The target is an RND efflux membrane fusion protein from Enterobacterales.

Target sequence, possibly a single domain: MDTQQNAVVIPAAALQMGNEGHFVWVLNDENKVSKHSVTPGIQDSQKVVISAGLSAGDRVVTDGIDRLTEGAKVEVVTASSGEQAQPAPRQSGKHGARS

Starting nanobody, numbered sequentially along the chain: EVQLVESGGGLVQPGGSLRLSCAASGRTSRNLAMAWFRQAPGQEREFVAGIILIWDYSLYADSVRGRFTNSRDNSKNTLYLQMNSLRAEDTAVYYCAAQYVRTDVVVFSEENMEYWGQGTLVTVSS

Computed backbone of the complex, before any changes:
Amino acid sequence: MDTQQNAVVIPAAALQMGNEGHFVWVLNDENKVSKHSVTPGIQDSQKVVISAGLSAGDRVVTDGIDRLTEGAKVEVVTASSGEQAQPAPRQSGKHGARS
Amino acid sequence: EVQLVESGGGLVQPGGSLRLSCAASGRTSRNLAMAWFRQAPGQEREFVAGIILIWDYSLYADSVRGRFTNSRDNSKNTLYLQMNSLRAEDTAVYYCAAQYVRTDVVVFSEENMEYWGQGTLVTVSS
């Protein structure tokens, strides 16, 4: 086990498993999401340490993940204790309504 | 706007124990994440242990896991680091640091910490 010079911690709900391994949805400056491959470390039911793939200032999605696709725009909901991202409300096109 | 004052450093023999304190004052809140870093002579400052207050979540560098424990006294805004089974390689200046938690990604790096104490020297020597 190598020595870690810093540590990155995210909610466990943000951590996803895809065809290429673990990833998270990261928001860009336009509040659009993209998949970022990550290497998870120590994890419990609420939090996970990420050893690679995330940087300071990155924002991750923790709620509404089932409806996300690459490049989707989300609405950011700000709380006093932190910032959370949610998919933006949209006019219904039936797409994704059965999730 | 946050002031951090460390205390509790000193000289201790290998295998011994020491408890560091970090008193926080100023505009403290539960949206702080606090950490201990250390710097040995000729080395880069490295993360030792951290706590994210709003999550009540503690984490540790692999080199100290099982030997060092964070704890805190909310009534005094004080973070403690209990250091047990000390080794010569634990010799360093220990720094308390803090940052505001702004997103669900909390990074404990020297560059991302916003407030620093002046440090307290821990020497482990026989």

All structures and outcomes here come from computation, and none has been measured.

## Candidate 1: V107F

Variant V107F is predicted to be affinity-enhancing and becomes the baseline. In the binder's CDR3, Val107 touches target Val8 and Ala56. Phenylalanine keeps both and also reaches target Leu54 and Ser55, so in this setting the ring probably covers the patch better. Elsewhere, binder Glu44 gains a hydrogen bond to target Gln5 and binder Phe47 meets target Asn6, while binder Trp55 leaves target Val9.

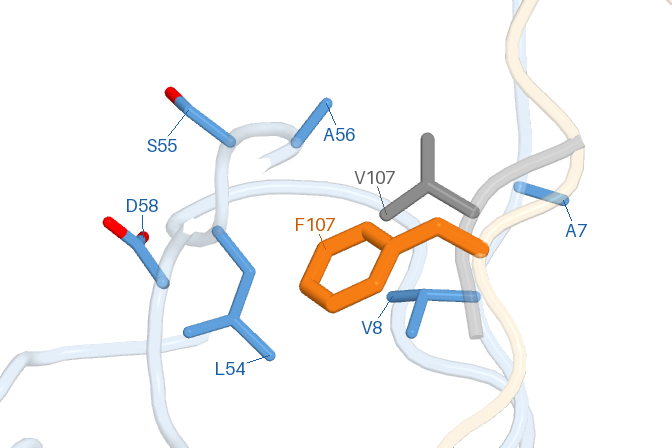
V107F, with the old side chain gray, the new one orange, and target residues including Val8, Leu54, Ser55 and Ala56 blue. These views use one predicted model apiece and draw its polar contacts as dashes; the text goes by what most predictions agree on, which may be fewer bonds.

## Candidate 2: I52R

Variant I52R is modelled as a severely compromised binder. Ile52 in CDR2 rests against target Val9, whereas the arginine variant cannot be placed reliably. A long, charged side chain is probably a poor partner for this hydrophobic strand residue.

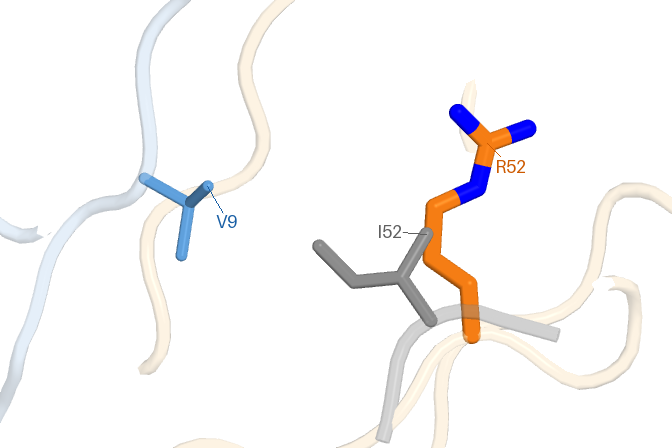
I52R laid onto the baseline pose, beside target Val9.

## Candidate 3: L59I and T103L

Together, L59I and T103L greatly weaken predicted affinity for the target. In the baseline, CDR2 Leu59 contacts target Val9 and Val49, and CDR3 Thr103 grazes target Ser81 and Gly82. The double mutant yields no dependable complex, and this comparison cannot separate the two mutations.

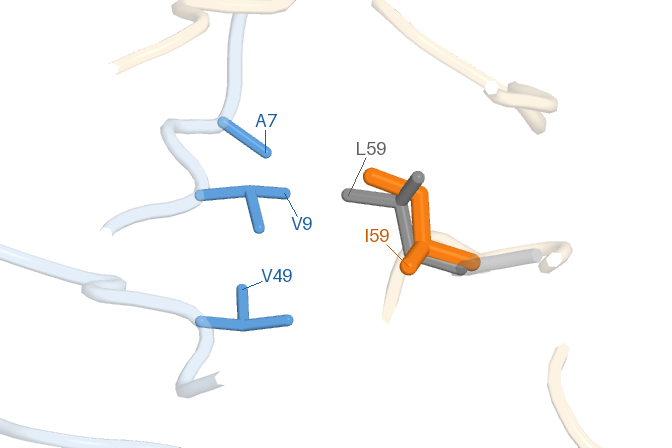
L59I laid onto the baseline pose, with target Ala7, Val9 and Val49.

## Candidate 4: F107A

Variant F107A gives a predicted affinity loss. Alanine retains target Ala56 but gives up Val8, Leu54 and Ser55, presumably because a methyl group cannot span the patch. The binder shifts, making some new contacts but losing those to target Gln5 and Asn6 that came with phenylalanine.

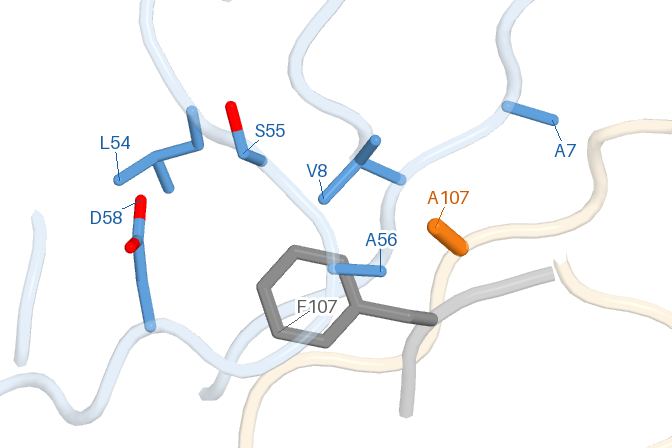
F107A, with target Val8, Leu54, Ser55 and Ala56.

## Candidate 5: F107W and F108Y

In this binder, F107W with F108Y sharply reduces predicted binding. Binder Trp107 keeps the old contacts and adds target Asp58. Binder Tyr108 preserves the backbone hydrogen bond with target Ala7, but leans on that residue instead of Val9. Excess bulk or the new hydroxyl could be responsible, though neither mutation is isolated.

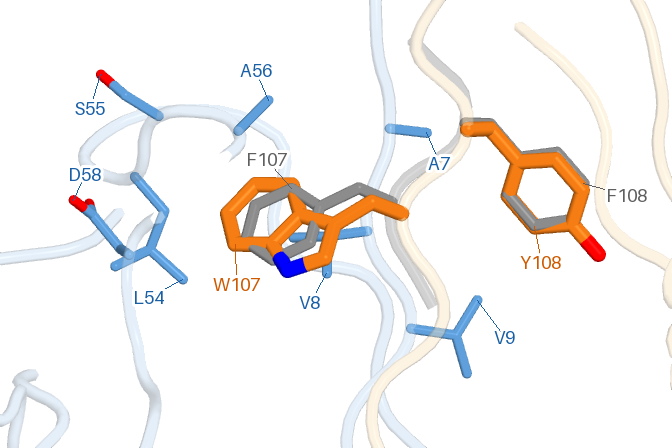
F107W and F108Y, with target Ala7, Val8, Val9, Leu54 and Asp58.

## Candidate 6: S109D

The predicted grip of the S109D variant neither tightens nor loosens appreciably, and the baseline keeps serine. Either residue at this CDR3 position lies against target Asn6. The contacts of binder Glu44 with target Gln5 and binder Phe47 with target Asn6 disappear, which suggests that they contribute little.

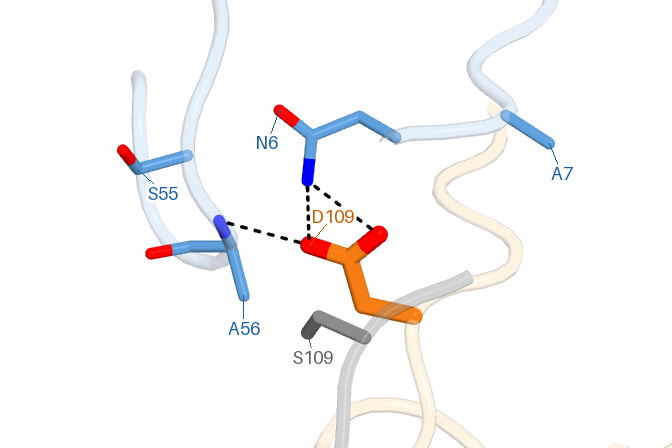
S109D, with target Asn6, Ala7, Ser55 and Ala56.

## Candidate 7: V105I and E111V

The variant carrying V105I and E111V is predicted to be affinity-lowering. In CDR3, Ile105 keeps valine's contact with target Ile10 and adds Val60 and Thr62. Binder Val111 only brushes target Ala56, where glutamate made firmer contact. Crowding at 105 or the loss of a longer, charged residue at 111 might explain the decline.

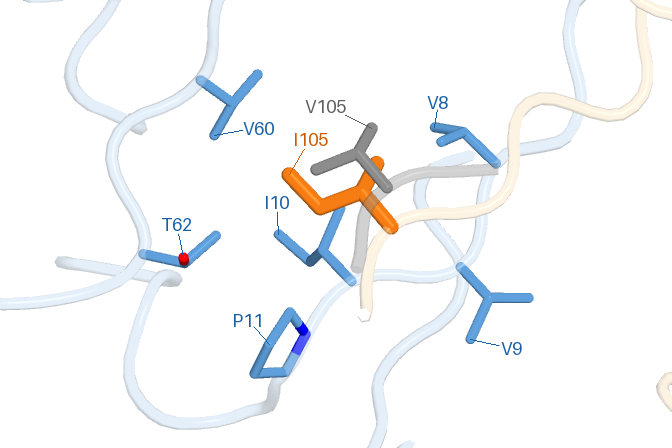
V105I, with target Ile10, Val60 and Thr62.

## Candidate 8: W55T

Variant W55T behaves in the prediction as a much poorer binder. Trp55 in CDR2 lies against target Lys47, and with threonine no reliable binding arrangement emerges. An indole offers a broad face to lysine's long side chain, which a small polar residue probably cannot replace.

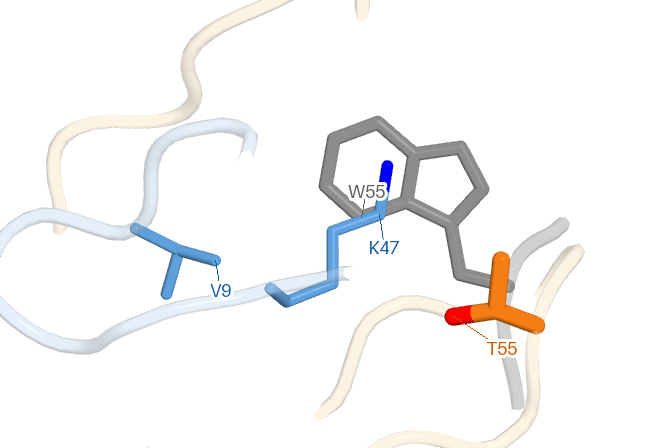
W55T laid onto the baseline pose, with target Val9 and Lys47.

## Candidate 9: Y57S

Y57S greatly weakens computed affinity for the target. Tyr57 in CDR2 spans target Val9, Lys47 and Val49, while the serine variant's placement is uncertain. Serine retains a hydroxyl, so the aromatic ring is probably what these strand residues need.

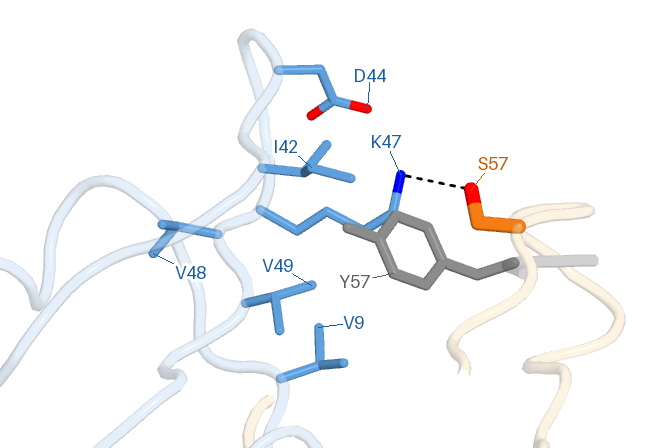
Y57S, with target Val9, Lys47 and Val49.

## Candidate 10: F107M

Variant F107M brings a loss of predicted affinity. Methionine holds target Val8, Ser55 and Ala56 but trades Leu54 for Asn6, and the binder shifts. On this baseline, a flexible chain may be a poor substitute for a ring that reaches target Leu54.

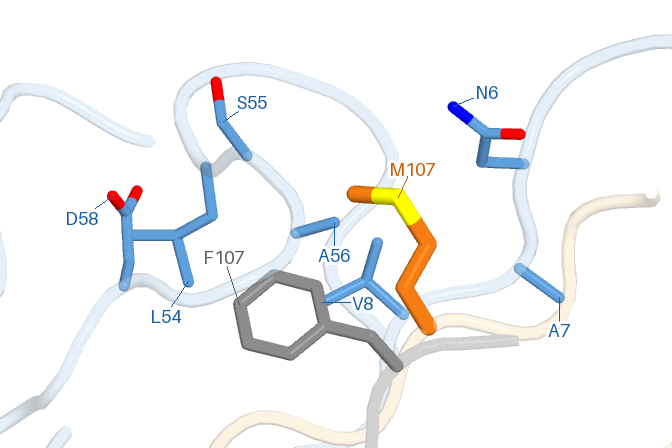
F107M, with target Asn6, Val8, Leu54, Ser55 and Ala56.

## Candidate 11: D104N

In this binder, D104N boosts predicted binding, and it joins V107F in the baseline. Asp104 in CDR3 contacts target Pro11, Thr62 and Ser81. Asparagine keeps Pro11, settles against target Val60 and hydrogen bonds to its backbone. The likely advantage is that an amide can donate a hydrogen bond, which a carboxylate cannot.

Binder Thr103 also gains a hydrogen bond to the backbone of target Asp58, and binder Trp55 picks up target Val9 and Pro11. Binder Glu44, Phe47 and Tyr57 release target Gln5, Asn6 and Val49, respectively.

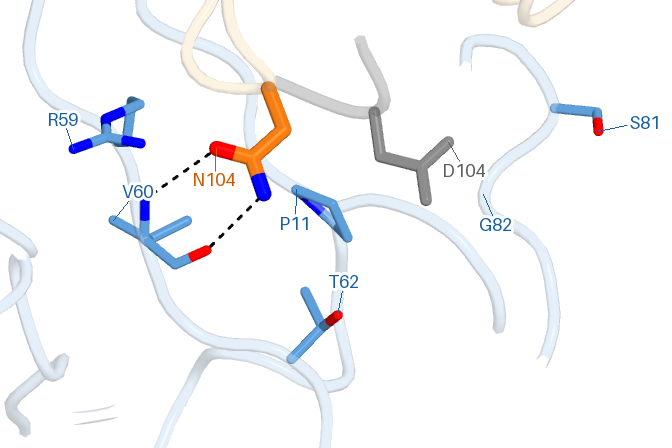
D104N, with target Pro11, Val60, Thr62 and Ser81.

## Candidate 12: V106P

The modelled grip of the V106P variant loosens drastically. Val106 in CDR3 pairs with target Val9 through a backbone hydrogen bond, and the proline variant has no trustworthy placement. Proline lacks an amide hydrogen and constrains the chain, so it probably disrupts this strand-like pairing.

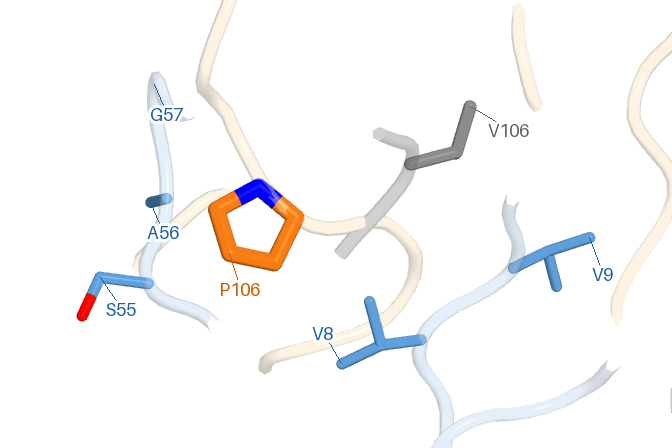
V106P laid onto the baseline pose, with target Val8 and Val9.

## Candidate 13: I52L

Variant I52L is predicted to be strongly affinity-lowering. Leucine still touches target Val9, but the binder moves. Despite new contacts with target Thr62 and Ala56, binder Trp55 loses target Val9 and Pro11, and binder Thr103 loses its bond to target Asp58. Since arginine also fares badly, position 52 appears to need isoleucine's shape as well as its hydrophobicity.

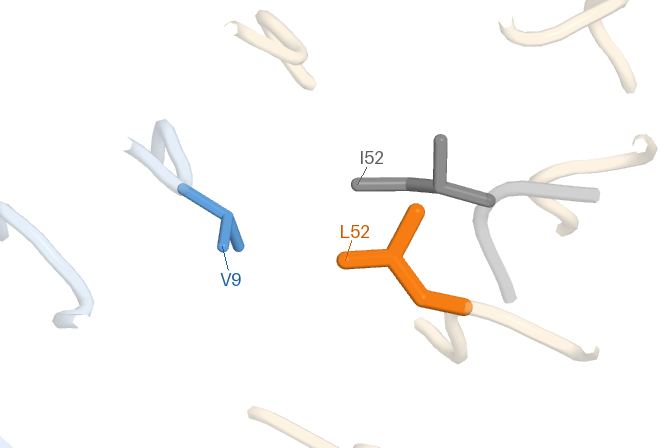
I52L, beside target Val9.

## Candidate 14: T103Y

Variant T103Y is modelled as a badly compromised binder. Binder Thr103 contacts target Arg59 and hydrogen bonds to the backbone of Asp58. Tyrosine gives no convincing complex, perhaps because its ring is too bulky here and holds the hydroxyl too far out.

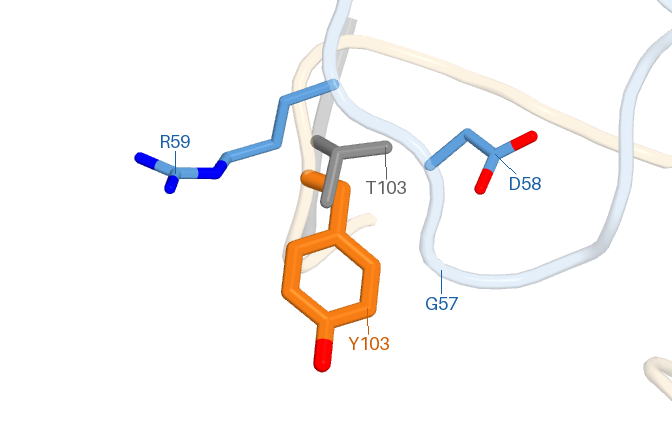
T103Y laid onto the baseline pose, with target Gly57, Asp58 and Arg59.

## Candidate 15: N104W

N104W severely weakens expected affinity for the target. Binder Asn104 fits against target Pro11 and Val60, while the tryptophan variant cannot be positioned with confidence. The large indole probably cannot fit there and reproduce the amide's bond to the Val60 backbone.

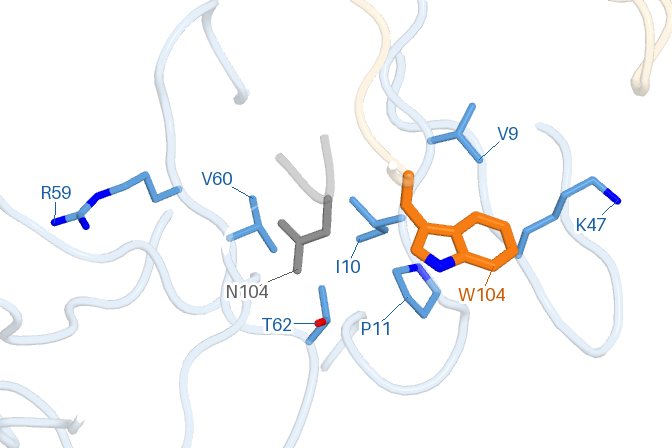
N104W, with target Pro11, Val60 and Thr62.

## Candidate 16: F108L

Variant F108L gives approximate parity in predicted affinity, so phenylalanine stays. Both residues at this CDR3 position touch target Ala7 and pair with its backbone. That pairing may matter more than having an aromatic side chain.

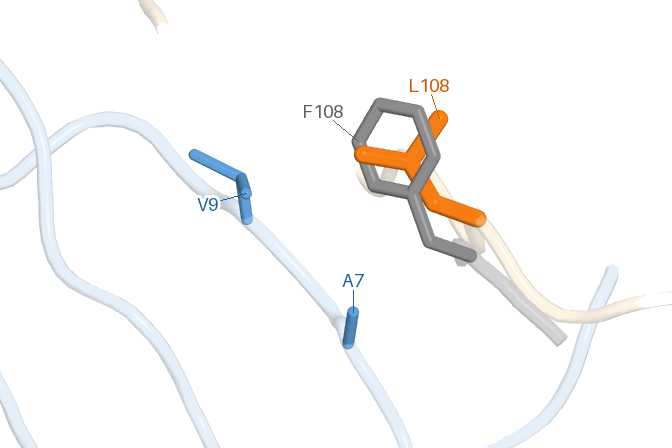
F108L, with target Ala7 and Val9.

## Candidate 17: M34L and F107M

In this binder, M34L with F107M boosts computed binding, and both enter the baseline. Position 34 in CDR1 makes no persistent target contact with either residue. Binder Phe107 by now no longer reaches target Leu54, and methionine keeps its remaining partners, Val8, Ser55 and Ala56.

The contacts do not explain the gain. F107M alone is unfavorable in candidate 10, but that baseline also lacks D104N, so the reversal cannot be assigned to M34L.

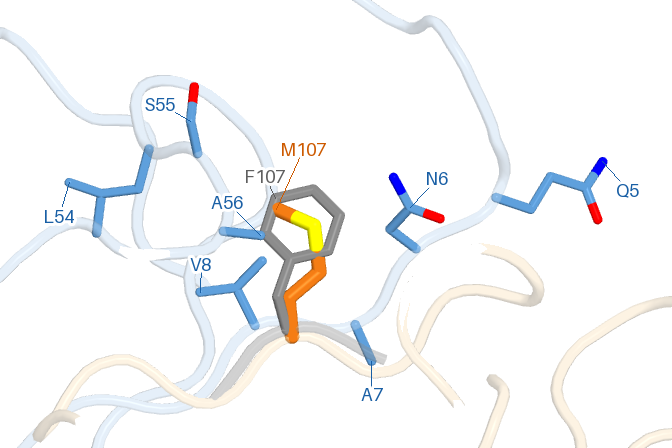
F107M, with target Val8, Leu54, Ser55 and Ala56.

## Candidate 18: Y100W and M107V

With Y100W and M107V, the predicted grip on the target is about the same, and neither mutation is kept. Position 100 in CDR3 has no stable target contact before or after. Binder Val107 retains target Val8 and Ala56 but loses Ser55. Size at 107 may matter less on this baseline, although the two mutations could offset each other.

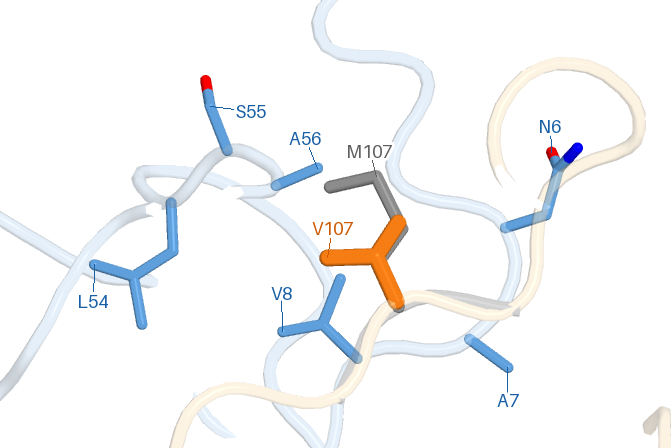
M107V, with target Val8, Ser55 and Ala56.

## Candidate 19: L59I

Variant L59I is predicted to be affinity-preserving, and the baseline keeps leucine. Isoleucine at this CDR2 position retains target Val9 and adds Ala7 and Val49 without evident benefit. This tolerance points to T103L as the likelier cause of the loss in candidate 3, though the baselines differ.

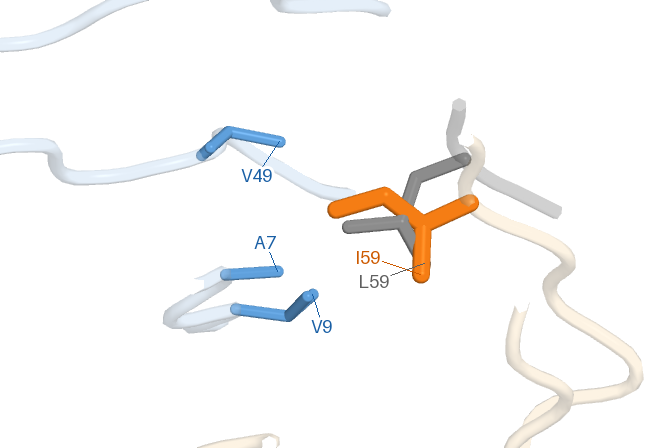
L59I, with target Ala7, Val9 and Val49.

## The resulting design

The best design is candidate 17, which carries M34L, D104N and V107M relative to the starting nanobody and is predicted to bind far better than it.

Final sequence: EVQLVESGGGLVQPGGSLRLSCAASGRTSRNLALAWFRQAPGQEREFVAGIILIWDYSLYADSVRGRFTNSRDNSKNTLYLQMNSLRAEDTAVYYCAAQYVRTNVVMFSEENMEYWGQGTLVTVSS

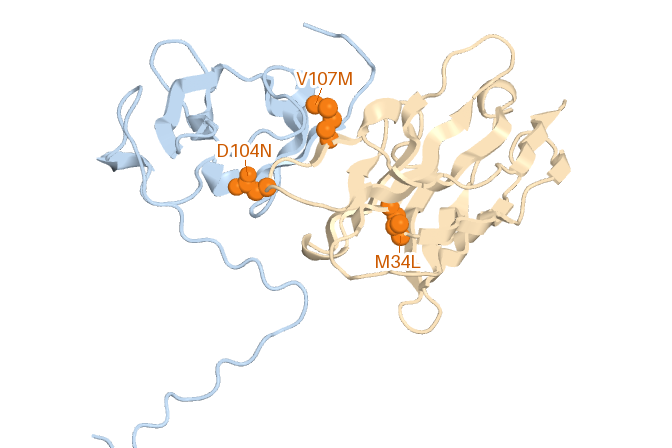
The final complex, with the target pale blue, the binder pale orange and the side chains that differ from the start as orange spheres.

## What the target wants

The predictions favor a CDR3 that engages the target's backbone. Binder Val106 and Phe108 pair with target Val9 and Ala7, while binder Thr103 and Asn104 hydrogen bond to the backbones of target Asp58 and Val60. Compact polar side chains suit 103 and 104, with asparagine preferred to aspartate at 104. Between these anchors, binder Val105 supplies hydrophobic contact around target Ile10.

In CDR2, the predictions favor isoleucine at 52 and aromatic rings at 55 and 57, covering target Val9 and Lys47. Binder position 107 suits a hydrophobic residue larger than alanine against target Val8 and Ala56, with the best choice depending on the surrounding sequence. The binder tolerates isoleucine at 59, leucine at 108 and aspartate at 109.

The predictions argue against proline at binder position 106, bulky aromatics at 103 or 104, small polar residues at 55 or 57, and arginine or even leucine at 52. They also disfavor F107W with F108Y and V105I with E111V, even though both pairs add new contacts.